The surface that this minibinder covers is a set of strands and the loops beside them, on a regulatory protein from Actinomycetes. The binder is 70 residues long. All the structures and effects described here are computed predictions of the interface, and none is measured.

The target's sequence is: MRLLIDVSQVSFTVSREAEPKNDQNGVQRMDRNTKEPLFAVQLVAVDEGGAEVINVTVAGAVPPKVAKGQPVSPAELQAIPWAQNGRNGTAYRAKSITPVSTGTASGKSSGAAAS

The starting binder is: DYVKELFKALKFLDESMKHDIITYTFRDKKGRKWNVFLDMAQDDPESDYAREVGKNEPPLSLKELLELVQ

Each mutant carries one replacement in the binder and is compared with the template, the best design up to that point.

What does V53->I do, in a binder loop where valine has no steady contact with the target? Predicted affinity stays about the same. Isoleucine finds no lasting partner either, so its extra carbon probably has nothing to act on.

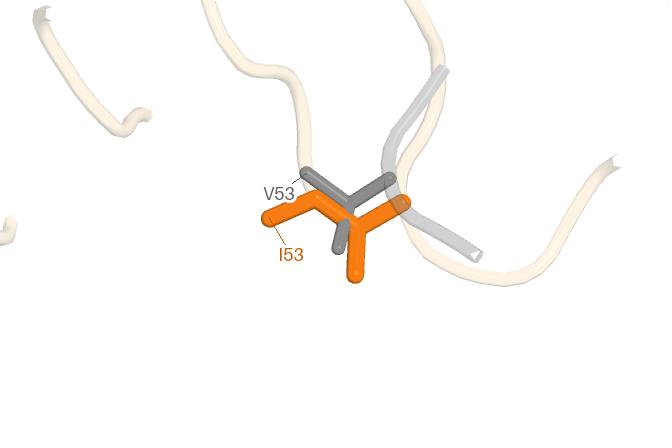
V53->I, with the old side chain gray and the new one orange; target residues are blue in these close-ups, though none is near enough to appear here. The close-ups each come from a single predicted structure, whose polar contacts are dashed; only those that persist from model to model count as bonds in the text.

The binder's A41 is a loop residue resting on target T57. How does A41->G fare? Predicted affinity is lower. Glycine only grazes the surrounding target residues, and binder Y24 and S47 lose their packing on target Q84 and R32. Alanine's methyl group may both fill a small space and steady the loop.

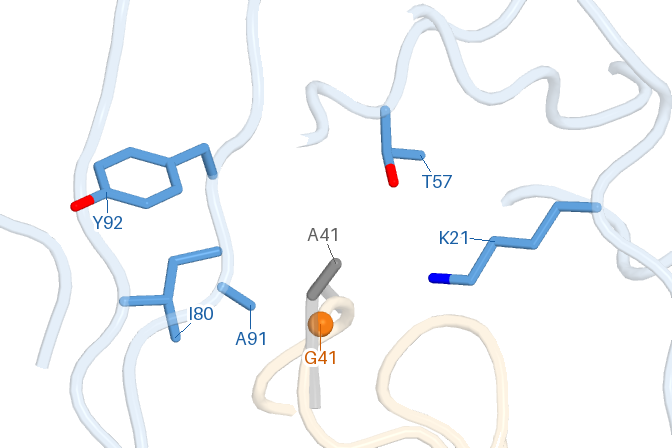
A41->G, with target K21, T57, I80, A91 and Y92.

On the binder's third strand, D39 forms salt bridges with target K21 and R29 and lies against the latter. What follows from D39->Y? The mutant is far less likely to bind, by the model. No reliable bound arrangement emerges, so there are no new contacts to read. Tyrosine removes the negative charge and adds bulk, and either could be responsible.

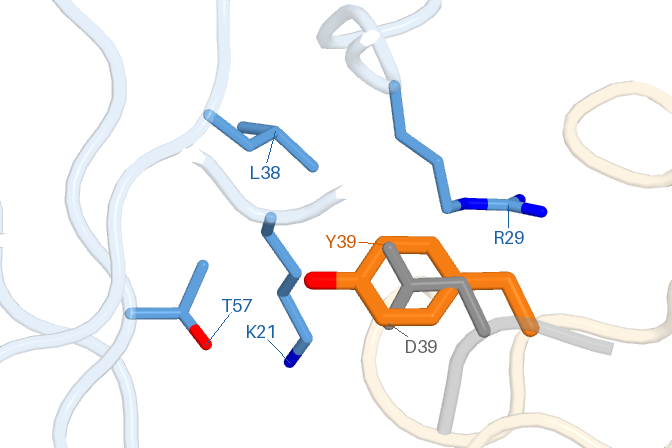
D39->Y, with target K21, R29, L38 and T57.

And D39->T, which puts a small polar residue in place of the same salt-bridging aspartate? Predicted affinity again decreases sharply, and the model cannot place the binder with confidence. Since a small and a large neutral residue fare alike, the missing charge is the likeliest cause.

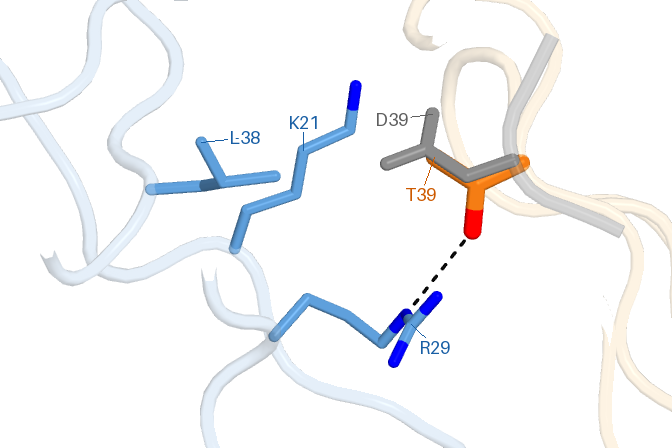
D39->T, with target K21, R29 and L38.

What about T23->S, on the binder's second strand, where threonine leans on target Q24? The replacement is computed to be roughly neutral. Serine keeps the contact, which suggests that threonine's methyl group adds little.

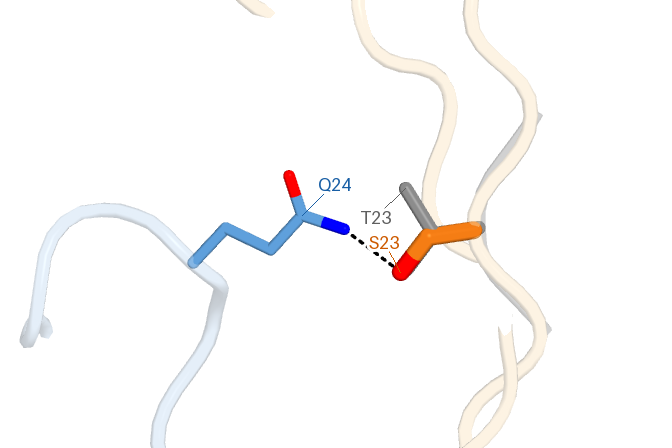
T23->S, with target Q24.

In a binder loop, Q42 hydrogen-bonds to the backbone of target M30 and R32, touches target L38, and bonds through its own backbone to target R2. What does Q42->E bring? Predicted affinity increases, and this mutant becomes the template. Glutamate trades those contacts for a salt bridge with target R93. Binder Y49 and E52 gain hydrogen bonds to target R29 and N25, while binder Y24, A41 and D44 lose some packing. An acid of glutamine's size plausibly suits this arginine-rich patch.

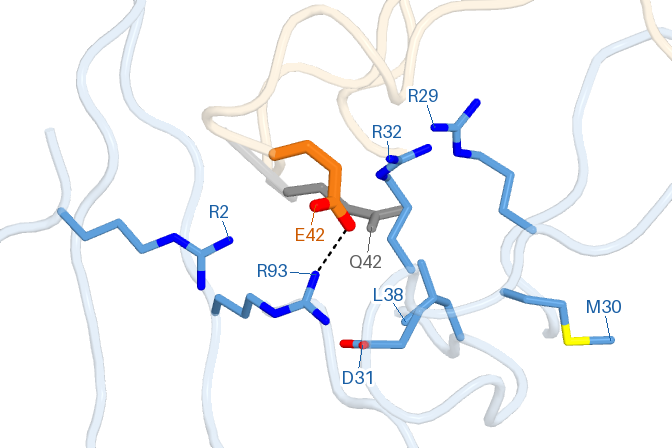
Q42->E, with target R2, R29, M30, D31, R32, L38 and R93.

On the binder's third strand, F37 lies against target D23 and Q24. How does the template respond to F37->V? It becomes much less likely to bind, by the model. Valine merely brushes target R29, and binder R51 and E52 lose contacts with target V27 and N25, despite some new packing elsewhere. The short, branched side chain probably cannot reach the target loop around D23.

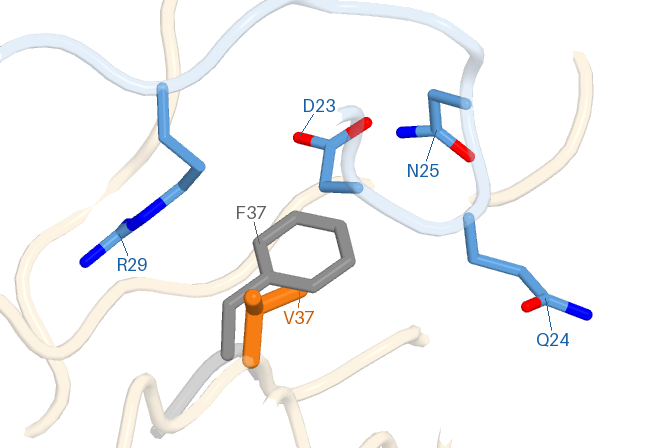
F37->V, with target D23, Q24, N25 and R29.

Binder Y49, on the fourth strand, both rests on and hydrogen-bonds to target D23 and R29. What is the effect of Y49->F, which removes only the hydroxyl? It is computed to be strongly unfavorable. The ring now hardly meets either residue, and binder N35, R51 and E52 lose contacts with the same target loop. The hydroxyl's bonds seem to hold the ring in place, and perhaps the loop too.

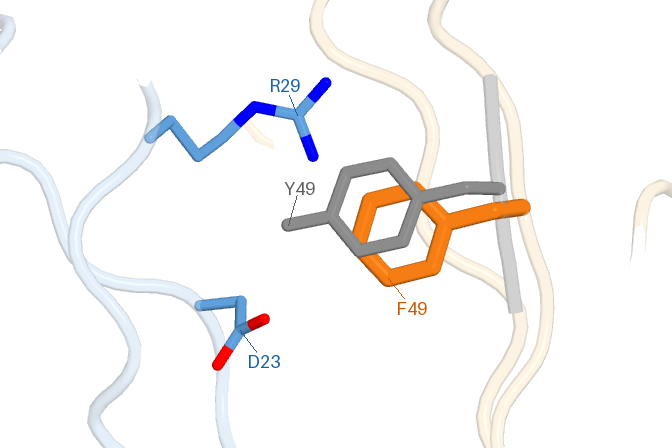
Y49->F, with target D23 and R29.

What happens with F37->M, again replacing the ring that sits on target D23 and Q24? Predicted affinity is higher, so this mutant is the new template, with E42 retained. Methionine keeps the contact with D23, and binder I21 and N35 now settle against target D23 and Q24, although hydrogen bonds to target K21 and R29 are lost elsewhere. Methionine may have the reach that valine lacks, while being flexible enough to let its neighbors close in.

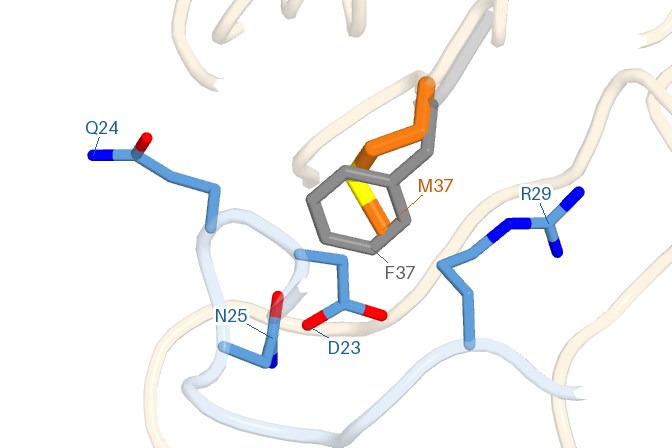
F37->M, with target D23, Q24, N25 and R29.

In the binder's helix, F7 now only skims target N85. Does F7->R make a difference? Predicted affinity hardly moves. Arginine skims N85 just as lightly, and binder S16 loses its hydrogen bond to target Q24. This position probably lies too far out for its chemistry to count.

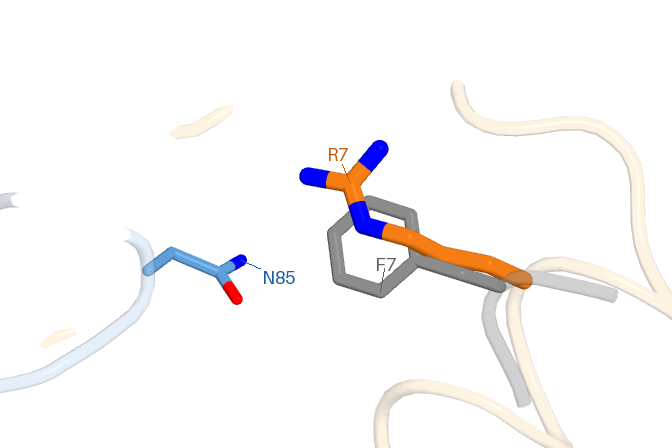
F7->R, with target N85.

What does V53->I do in the present template, where valine lightly brushes target N25? The mutant is about as likely to bind as the template, by the model. Isoleucine makes the same faint contact, and the loss of contacts from binder K55 and N56 to target N25 and V27 has no evident cost.

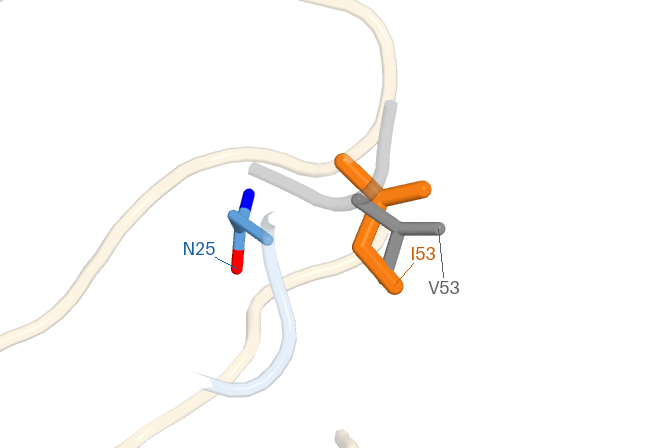
V53->I, with target N25.

Binder A41 now sits in loose contact with target R2, K21, T57, I80, A91 and R93. How does A41->K turn out? Predicted affinity is far lower, and no trustworthy complex is predicted. A long, positive side chain probably crowds this space and is repelled by the basic residues around it. Taken with glycine, the result suggests that alanine is close to the size that fits.

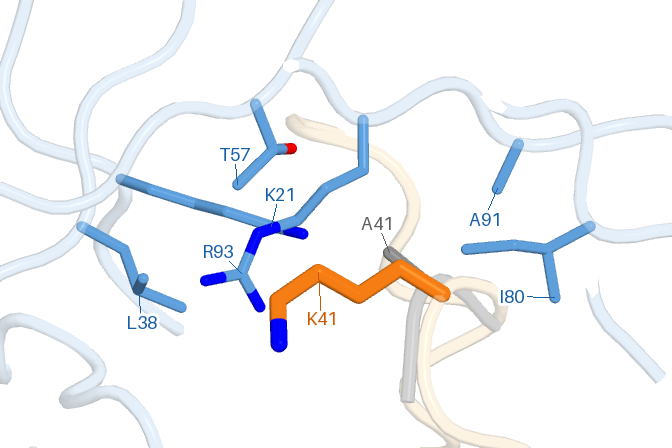
A41->K, with target K21, L38, T57, I80, A91 and R93.

On the binder's first strand, K11 has no lasting contact with the target. What comes of reversing its charge with K11->E? Predicted affinity is essentially unchanged. Glutamate also stays clear of the target, while binder E42 gains packing on target R32 and binder D43 loses it on target R2. An added acid apparently does little without a partner in reach.

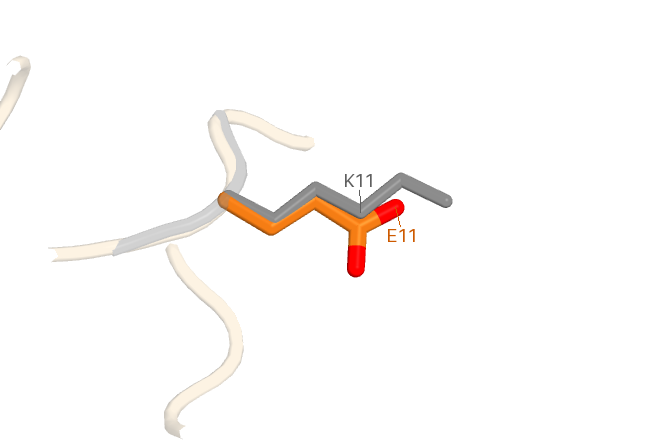
K11->E, with no target residue near enough to be drawn.

Binder R51, on the fourth strand, forms a salt bridge with target D23 and lies across target N25 and V27. Where does R51->K lead? The replacement is computed to be highly unfavorable. Lysine keeps only the contact with N25, and the backbones of binder E52 and K55 stop bonding to that residue. Positive charge alone seems insufficient, probably because arginine's longer reach and broad, flat tip let it pair with D23 while covering V27.

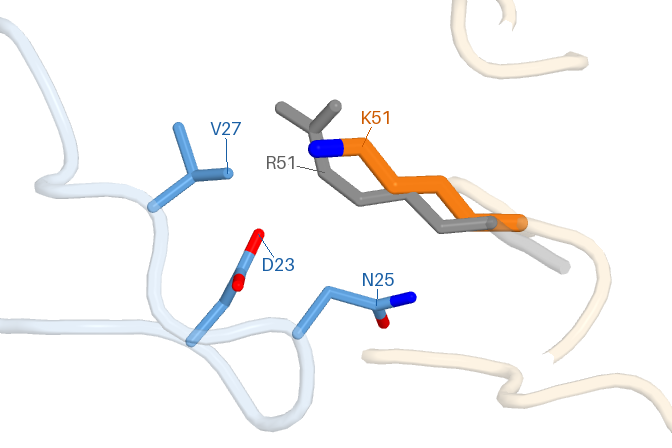
R51->K, with target D23, N25 and V27.

In a binder loop, K55 hydrogen-bonds through its backbone to target N25. What does K55->Q do? Predicted affinity decreases. Glutamine keeps the backbone bond. Elsewhere, hydrogen bonds to target K21 and R29 return, while binder S16 and I21 lose contacts with target Q24 and D23. These mixed shifts do not clearly explain the result.

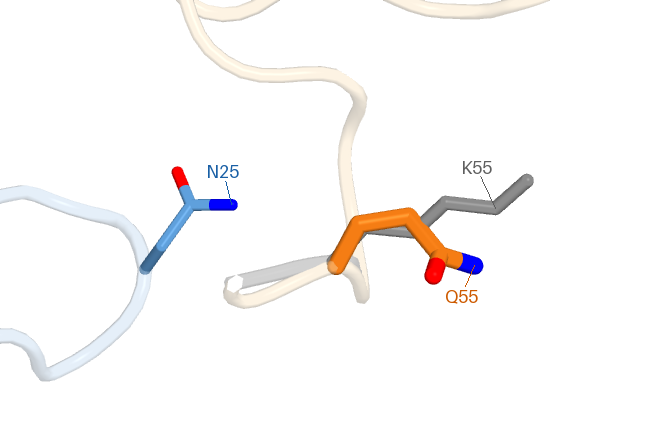
K55->Q, with target N25.

Binder E42 pairs with target R93 and, in this template, bonds through its backbone to target R2. What is the outcome of E42->R? The mutant is far less likely to bind, by the model. Arginine puts a positive charge close to R93, and neighboring binder D43 comes off R2. At this position the predictions rank acid above neutral amide and far above base, as expected if charge pairing governs it.

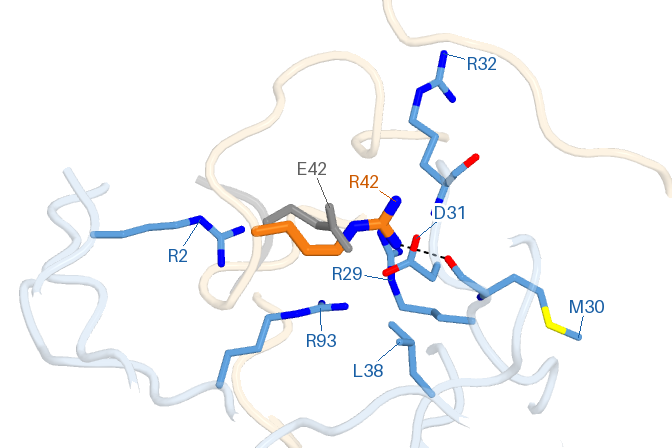
E42->R, with target R2, R29, M30, D31, R32, L38 and R93.

Binder H19, in a loop, hydrogen-bonds to target E19 and rests on target K21 and A40. How does H19->Q compare? Predicted affinity is lower. Glutamine keeps these contacts and adds a backbone bond to K21, so the local picture offers no explanation. The cost may lie farther away, where binder E42 ends up near the like-charged target D31, and binder S16, I21 and N56 lose contacts.

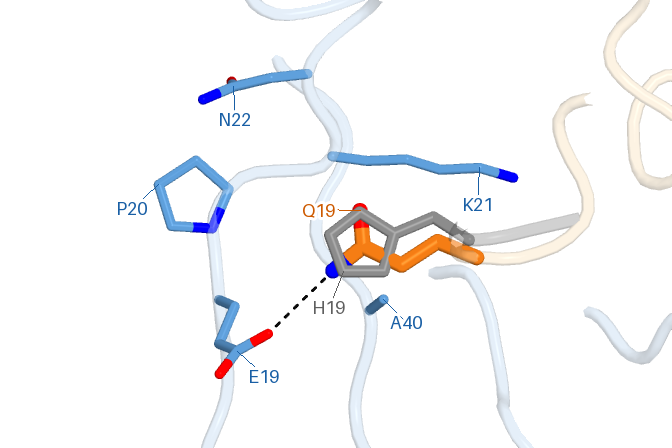
H19->Q, with target E19, P20, K21, N22 and A40.

The best design overall carries Q42->E and F37->M. Its predicted affinity is far higher than that of the starting binder, and its interface is modelled with confidence.

Its sequence is: DYVKELFKALKFLDESMKHDIITYTFRDKKGRKWNVMLDMAEDDPESDYAREVGKNEPPLSLKELLELVQ

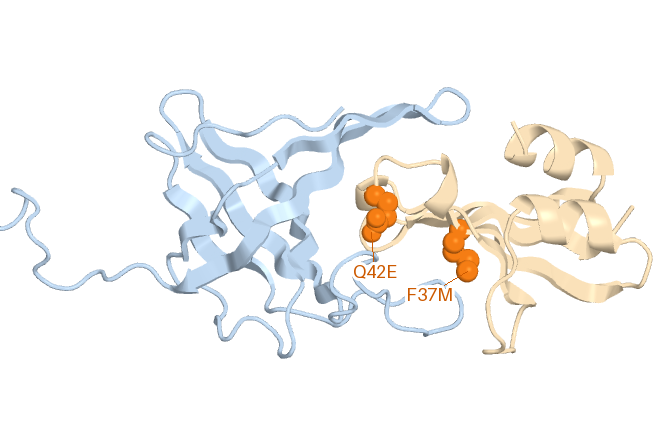
The final complex, with the target pale blue, the binder pale orange and the side chains that differ from the start as orange spheres.

For this target, the predictions favor acids placed directly against its basic residues: aspartate at binder position 39 for target K21 and R29, and glutamate at 42 for target R93. Between them, position 41 does best with alanine. Along the target loop from D23 to R29, they favor a long, flexible, nonpolar methionine at binder position 37, tyrosine with its hydroxyl at 49, and arginine at 51. Binder H19 and K55 are preferred to glutamine, for less clear reasons. Binder M17, I22, L38 and M40 also pack around target W82 and Q84, though their importance is untested, while binder positions 7, 11, 23 and 53 tolerate the replacements tried.

The predictions weigh against removing the charge at binder position 39, placing a base at 41 or 42, and shortening the side chain at 37 or 41. They also warn against seemingly mild swaps that remove a bonding group, such as phenylalanine at 49 or lysine at 51.